Researcher: The target is the plasmid replication protein RepL domain-containing protein from Streptococcus thermophilus.

Target sequence: MSKYKRKLNIKWFATTKLGIEELAKNTDFSLTSSDFRLLFYLLSKIDEDNLATLPKQKDISTEINISVRKISEGLRRLHEAKIIVKSGKPKTYFINPAFVFTLEELKF

Starting minibinder: HHLNLNDLVFFLIYENPDKLGLVMFDAGSGKVTMNITSEEAYEAMIEDLDEAIEEYGKENPELKRVLKRIKKALKEAWKAQQ

Computed backbone of the complex, before any changes:
Amino acid sequence: MSKYKRKLNIKWFATTKLGIEELAKNTDFSLTSSDFRLLFYLLSKIDEDNLATLPKQKDISTEINISVRKISEGLRRLHEAKIIVKSGKPKTYFINPAFVFTLEELKF
Amino acid sequence: HHLNLNDLVFFLIYENPDKLGLVMFDAGSGKVTMNITSEEAYEAMIEDLDEAIEEYGKENPELKRVLKRIKKALKEAWKAQQ
């Protein structure tokens, strides 16, 4: 009975000002501009468990106009930076809560 | 360790192929920055804020107050943009 999900197309997340500053400085991550666009794409797909499930990379490429190669490389770099982690589910990534909080996490 | 909500920047994203709504709210300063390209996106964001206030506000009065502040700031900014 606790499986009820929100139906709205609105995604919520929060970050600390310090966390945003670290990402923007990019001194520890070596991310490209397309990597940041990919990160925001992932955040737009986030659910209440900090999981983002991605469509096929070809579809992502069409949606945000980034080549499939750049998407593949960007996912690798985001993973190496520990901003995202493989979840064990297909095409599903856990977004590290050290950087991003969902409303579900904040309510406690 | 309690997270201080006033240290957070909140992001709300409405995604539709032809419509975008992005709201950033700095809970410490109360400043809102938004890029909302349609009234449809604005109305969806207000509706979702109302639902979030009810759903998440039950268990956390501090979060409820922040969500209400976001709603008020968004309404004021949208009105000023019109």
């Amino acid at each position: 009975m606790s499986k009820y999900k929100r139906k709205l197309n609105i995604k919520w997340f929060a970050t600390t000002k310090l966390g945003i500053e670290e990402l923007a400085k990019n001194t520890d991550f070596s991310l490209t501009s397309s990597d940041f666009r990919l990160l925001f794409y992932l955040l737009s797909k986030i659910d209440e468990d900090n999981l983002a499930t991605l469509p096929k990379q070809k579809d992502i490429s069409t949606e945000i106009n980034i080549s499939v190669r750049k998407i593949s490389e960007g996912l690798r770099r985001l993973h190496e930076a520990k901003i995202i982690v493989k979840s064990g589910k297909p095409k599903t990534y856990f977004i590290n809560p050290a950087f991003v909080f969902t409303l579900e996490e904040l309510k406690f | 360790h309690h997270l201080n909500l006033n240290d957070l920047v909140f992001f709300l994203i409405y995604e539709n192929p032809d419509k975008l709504g992005l709201v950033m709210f700095d809970a410490g300063s109360g400043k809102v920055t938004m890029n909302i390209t349609s009234e449809e996106a604005y109305e969806a964001m207000i509706e979702d804020l109302d639902e979030a206030i009810e759903e998440y506000g039950k268990e956390n009065p501090e979060l409820k107050r922040v969500l209400k502040r976001i709603k008020k700031a968004l309404k004021e900014a949208w009105k000023a943009q019109q």

Modeller: All structures and binding effects here are computed estimates, with no experimental test behind them.

Researcher: What happens with binder substitutions F to Y at position 10, F to L at 11, L to E at 63 and I to L at 70?

Modeller: The calculation disfavors them. Neither this design nor the start has a reliable placement on the target, so contacts cannot explain why. The start remains the current lead.

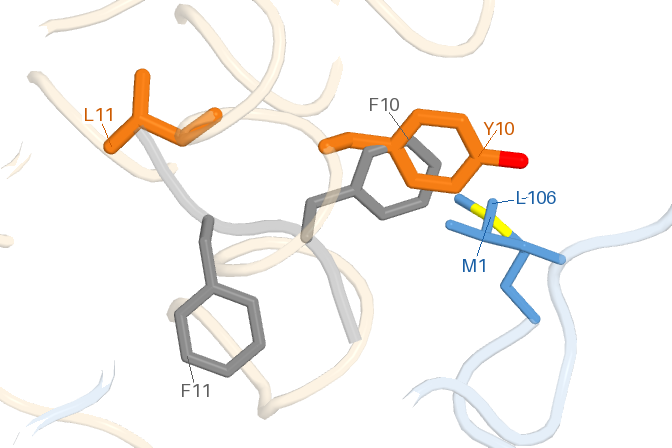
F to Y at position 10 and F to L at 11, old binder overlaid on the new pose, with old side chains gray, new ones orange and target M1 and L106 blue. The close-ups each come from a single predicted structure, whose polar contacts are dashed; the description keeps to bonds found in a majority of the models.

Researcher: And F to Y at position 10, F to T at 11, I to L at 13 and A to S at 52?

Modeller: These are predicted to diminish binding. The pose is still uncertain, leaving no contacts to interpret.

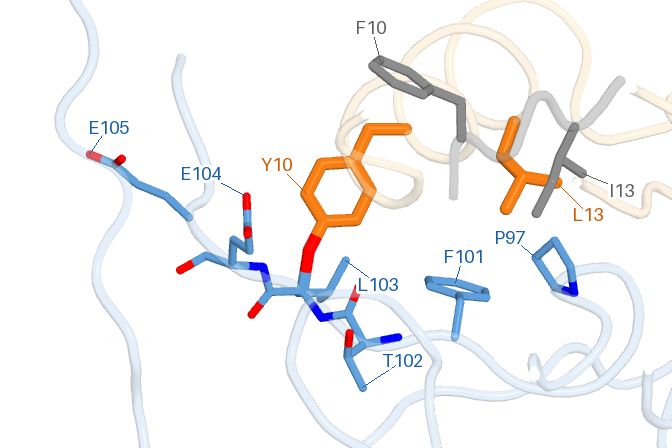
F to Y at position 10 and I to L at 13, old binder overlaid on the new pose, with target F101, L103 and E104.

Researcher: What about L to V at position 12, L to Y at 22, M to V at 45 and L to I at 49?

Modeller: This design is favored and becomes the current lead. A credible pose emerges, with the binder's first strand pairing along the target's strand. Binder V12 and I49 pack against target W12, binder V45 grazes target I10, and binder Y22 has no consistent contact. Valine's beta-branched shape suits strands and may help at 12, though no substitution is isolated.

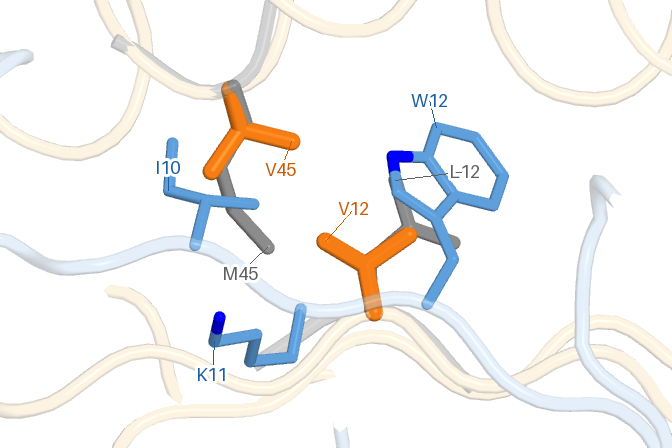
L to V at position 12 and M to V at 45, with target I10, K11 and W12.

Researcher: From there, D to W at position 7, F to W at 11, V to I at 12 and E to A at 15?

Modeller: Predicted binding diminishes, and the pose becomes unreliable. In the current lead, binder F11 lies against target F13 and I20, and binder V12 against target W12, so larger side chains may crowd the paired strands. Alanine also cannot keep binder E15's salt bridge to target K45.

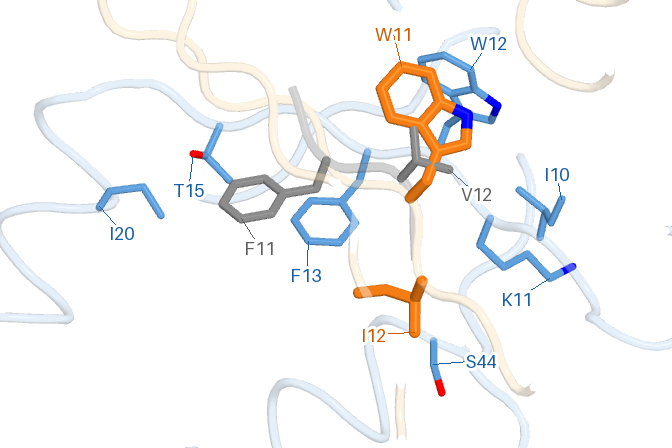
F to W at position 11 and V to I at 12, overlaid on the earlier pose, with target W12, F13 and I20.

Researcher: How about V to L at position 12, I to V at 13, L to P at 20 and D to S at 48?

Modeller: The calculation disfavors this set and finds no dependable pose. Binder D48 had a salt bridge to target K5, which serine cannot form. Binder L20 touched target F40, and proline there could distort the binder's second strand. Either might outweigh the subtler changes.

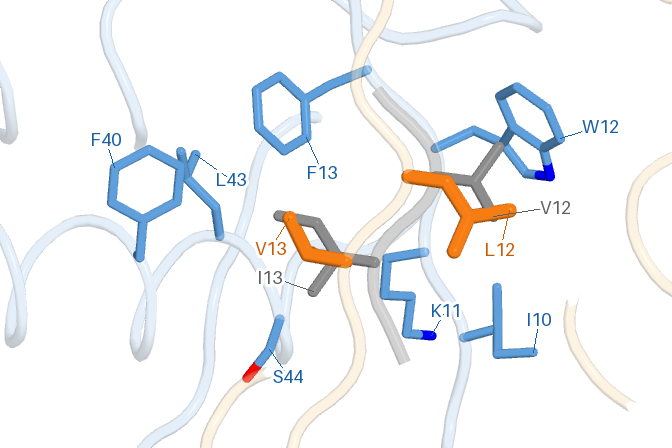
I to V at position 13 and V to L at 12, with target W12, F13, L43 and S44.

Researcher: Next, P to Q at position 17, D to N at 26 and L to W at 63?

Modeller: They are strongly disfavored, with no trustworthy placement. Asparagine removes the charge that paired binder D26 with target K17. Tryptophan may also be too bulky where binder L63 rested against target L106 and K107.

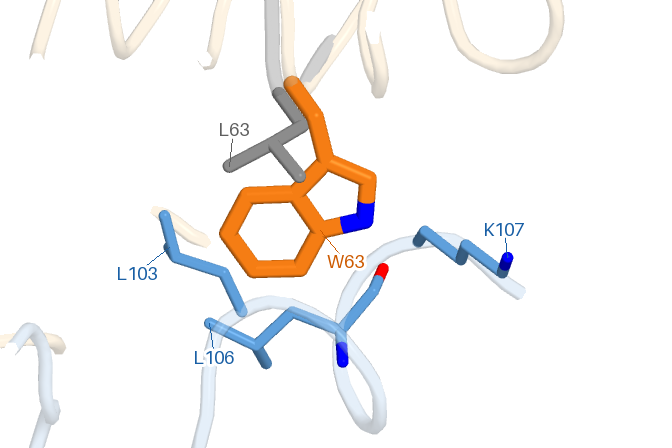
L to W at position 63, overlaid on the earlier pose, with target L103, L106 and K107.

Researcher: What of D to L at position 26, E to M at 59 and L to V at 67?

Modeller: Binding is predicted to diminish sharply, and the pose is uncertain. Binder D26 and E59 formed salt bridges with target K17 and K107, and hydrophobic replacements plausibly leave those lysines without partners. Valine may also fall short of target W12, which binder L67 reached.

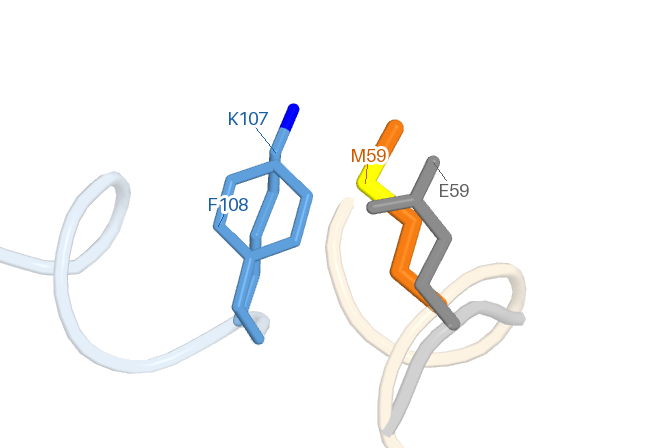
E to M at position 59, overlaid on the earlier pose, with target K107 and F108.

Researcher: And L to V at position 8, F to Q at 10, A to R at 44 and E to Y at 47?

Modeller: The calculation heavily disfavors them, leaving the placement unresolved. Binder L8 and F10 covered a largely nonpolar patch including target A14, F101, L103 and L106, which shorter or more polar side chains probably cover poorly. Binder R44 would also bring positive charge beside target K5.

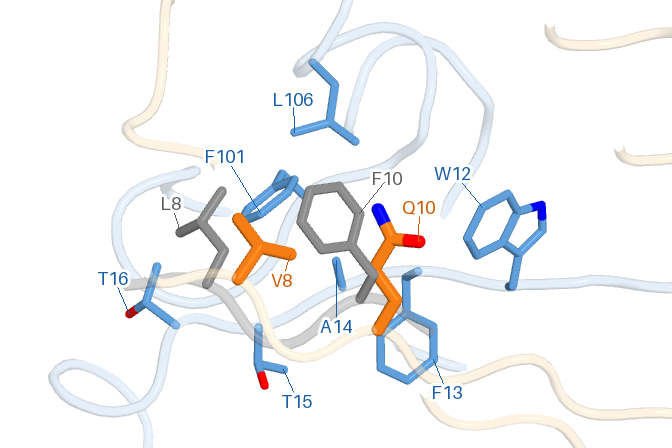
L to V at position 8 and F to Q at 10, with target A14, T16, F101 and L106.

Researcher: What about L to S at position 5, V to L at 9 and A to G at 52?

Modeller: Predicted binding is essentially unchanged, so the current lead stays. Binder L9 keeps the backbone hydrogen bond to target T15 and adds packing on target K17, while position 5 shifts from target L106 to F108. However, binder G52 loses alanine's contact with target W12, and binder L8 leaves target A14 and L106. Gains and losses seem to cancel.

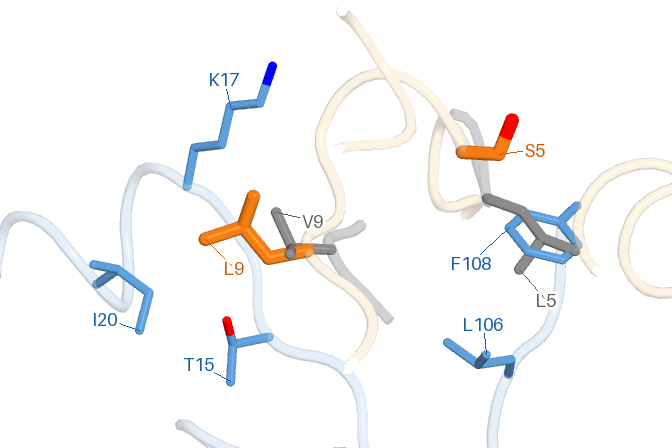
V to L at position 9 and L to S at 5, with target T15, K17, L106 and F108.

Researcher: Then L to G at position 3, L to K at 8, F to Y at 10 and E to V at 47?

Modeller: This design is disfavored and has no reliable pose. Binder K8 and Y10 would bring a charge and a hydroxyl to the nonpolar patch around target A14 and L106, a likely cost. Valine also removes a binder acid beside target K5.

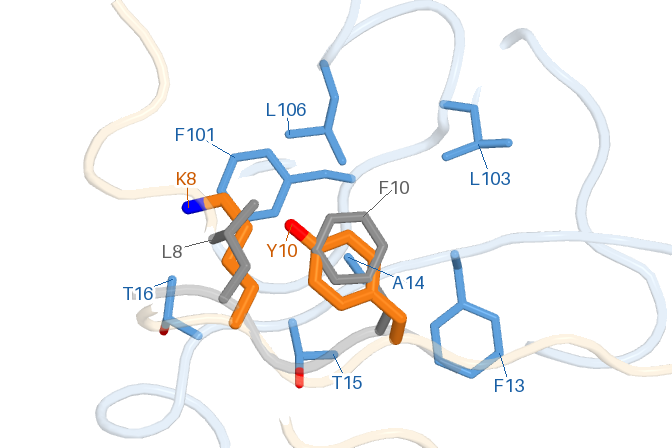
L to K at position 8 and F to Y at 10, with target A14, F101, L103 and L106.

Researcher: How do F to I at position 11, I to V at 13, N to D at 16 and D to G at 18 fare?

Modeller: They are predicted to boost binding greatly, giving a new current lead. Binder I11 and V13 keep the backbone pairing, and both now reach target F40, with binder I11 also trading target I20 for L43. Binder D16 hydrogen-bonds to target Y4, where asparagine had no stable contact, and binder G18 brushes target E63. Binder Y22 gains target F40, and binder L20 gains target Y41 and I64. Smaller strand residues may let the binder settle closer, though the credit cannot be divided.

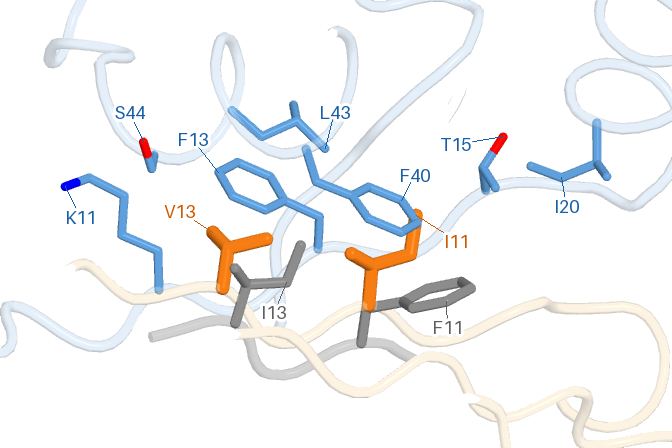
I to V at position 13 and F to I at 11, with target F13, F40, L43 and S44.

Researcher: Building on that, Y to L at position 22, A to G at 44 and E to I at 59?

Modeller: The calculation strongly disfavors them, and the pose becomes doubtful. Binder Y22 lay against target F40, and binder A44 against target K5. Losing the aromatic ring may weaken packing, and glycine may loosen the helix. Binder E59 only skimmed target K107 and F108.

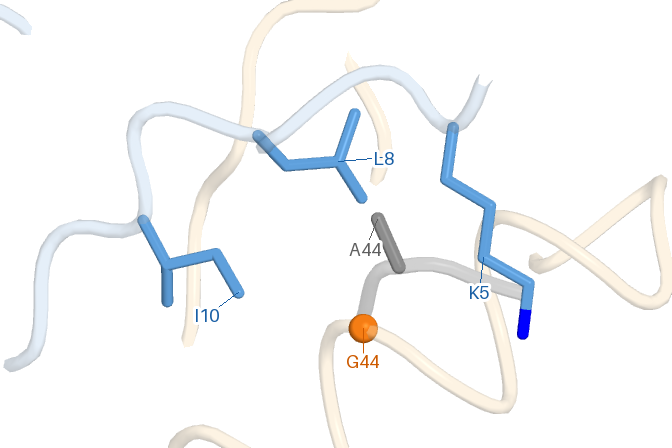
A to G at position 44, with target K5, L8 and I10.

Researcher: And V to A at position 13, E to L at 15, V to F at 45 and I to V at 70?

Modeller: Predicted binding diminishes greatly, without a dependable pose. Alanine probably underfills binder V13's site among target F13, F40, L43 and S44. Leucine forfeits binder E15's salt bridge to target K45, and binder F45 may crowd target I10.

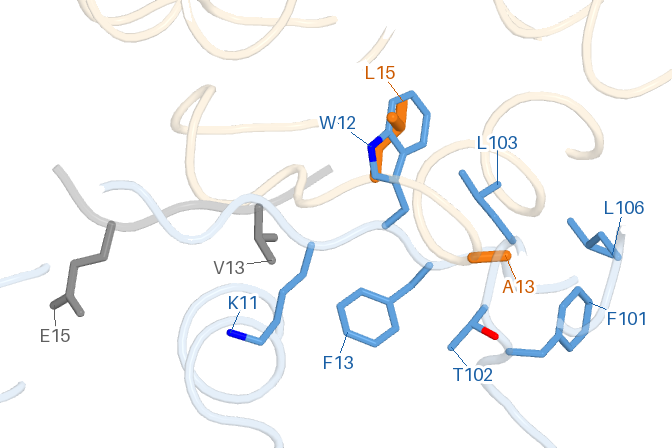
V to A at position 13 and E to L at 15, overlaid on the earlier pose, with target K11, W12 and F13.

Researcher: What about P to K at position 17, M to V at 24 and N to R at 60?

Modeller: The calculation favors this design, which becomes the current lead. Binder R60, like the asparagine, hydrogen-bonds to target L106's backbone and packs against target K107. Binder V24 keeps target F40, position 17 loses target K7, and binder L5 gains target L106. These small shifts do not clearly explain the gain.

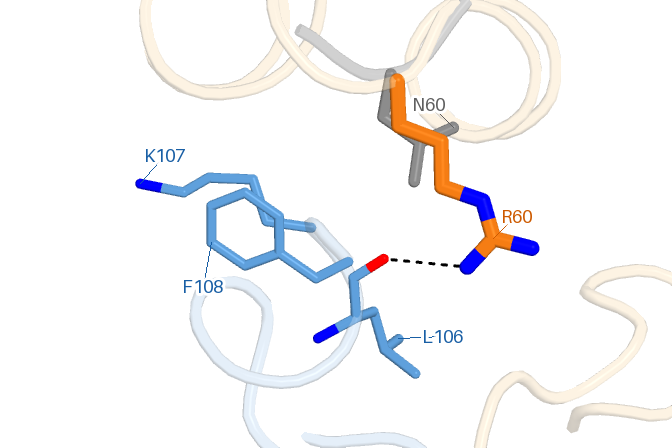
N to R at position 60, with target L106, K107 and F108.

Researcher: Next, L to F at position 20, A to F at 41 and R to Y at 60?

Modeller: They are heavily disfavored, and the placement is unclear. Binder L20 fitted among target F40, Y41 and I64, while binder A41 grazed target Y4 and L8. Rigid rings may overfill these spaces, and tyrosine may not reproduce binder R60's hydrogen bond.

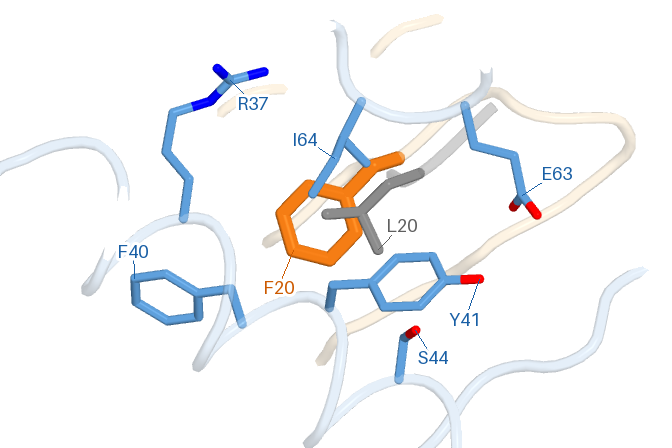
L to F at position 20, with target F40, Y41 and I64.

Researcher: How about I to V at position 11, V to I at 45 and R to K at 60?

Modeller: Conservative as they are, these are predicted to diminish binding sharply. Binder V11 keeps target F13 but loses F40 and L43, and binder L5 and L8 leave target L106. Binder I45 gains contact with target W12, and binder K60 hydrogen-bonds to the backbone of target L103, E104 and L106. Those additions apparently cannot offset the lost hydrophobic packing.

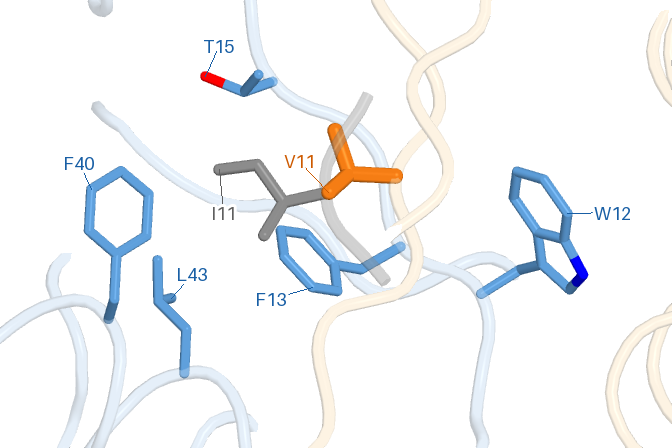
I to V at position 11, with target F13, F40 and L43.

Researcher: And E to W at position 15, R to A at 60 and L to E at 63?

Modeller: This design is strongly disfavored. Binder W15 packs against target Y41 and I64 and removes a like-charge pairing with target E63, but loses the salt bridge to target K45 and the backbone bond to target L8. Binder A60 makes no lasting contact, and binder E63 puts charge against target L106. Binder I11 again loses target F40 and L43, suggesting that this packing matters.

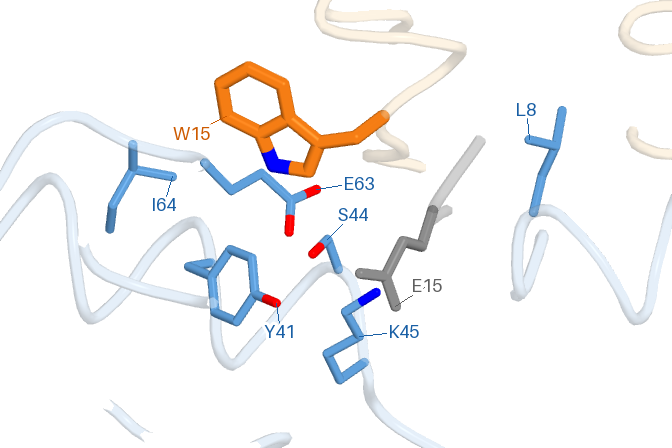
E to W at position 15, with target L8, Y41, K45, E63 and I64.

Researcher: Which design is best overall, and what does this target want?

Modeller: The best is the current lead, which carries the substitutions introduced alongside binder V12, I11 and R60. It has a confident modelled interface and is predicted to bind far better than the start.

Final sequence: HHLNLNDLVFIVVYEDKGKLGYVVFDAGSGKVTMNITSEEAYEAVIEDIDEAIEEYGKERPELKRVLKRIKKALKEAWKAQQ

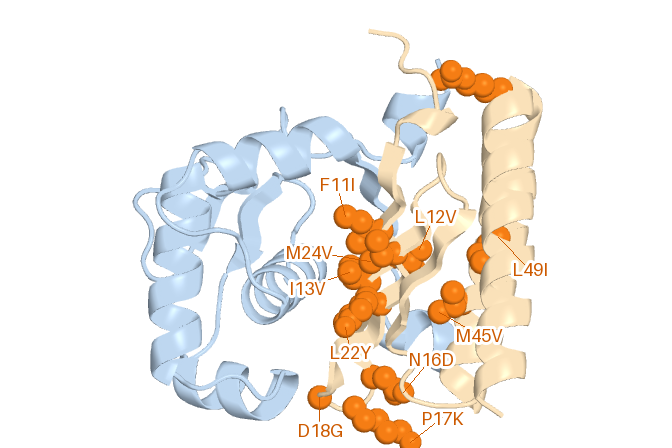
The final complex, with target pale blue, binder pale orange and side chains that differ from the start as orange spheres.

Modeller: The predictions favor a binder strand that pairs with the target backbone at K11, F13 and T15, with hydrophobic side chains on both faces. On one face, binder I11 and V13 meet target F13, F40 and L43, with binder L20, Y22 and V24 also covering F40. On the other, binder L8 and F10 cover target A14 and L106, while binder V12, I49 and L67 surround target W12.

Around that core, they favor acids at binder positions 15, 26 and 48, facing target K45, K17 and K5, and hydrogen bonds from binder D16 to target Y4 and binder R60 to target L106's backbone.

Since substitutions always come in groups, the cautions are inferences: avoid neutralizing those acids, putting polar groups at binder positions 8 and 10, shrinking I11 or V13 further, or forcing larger rings into positions 11, 20 and 63.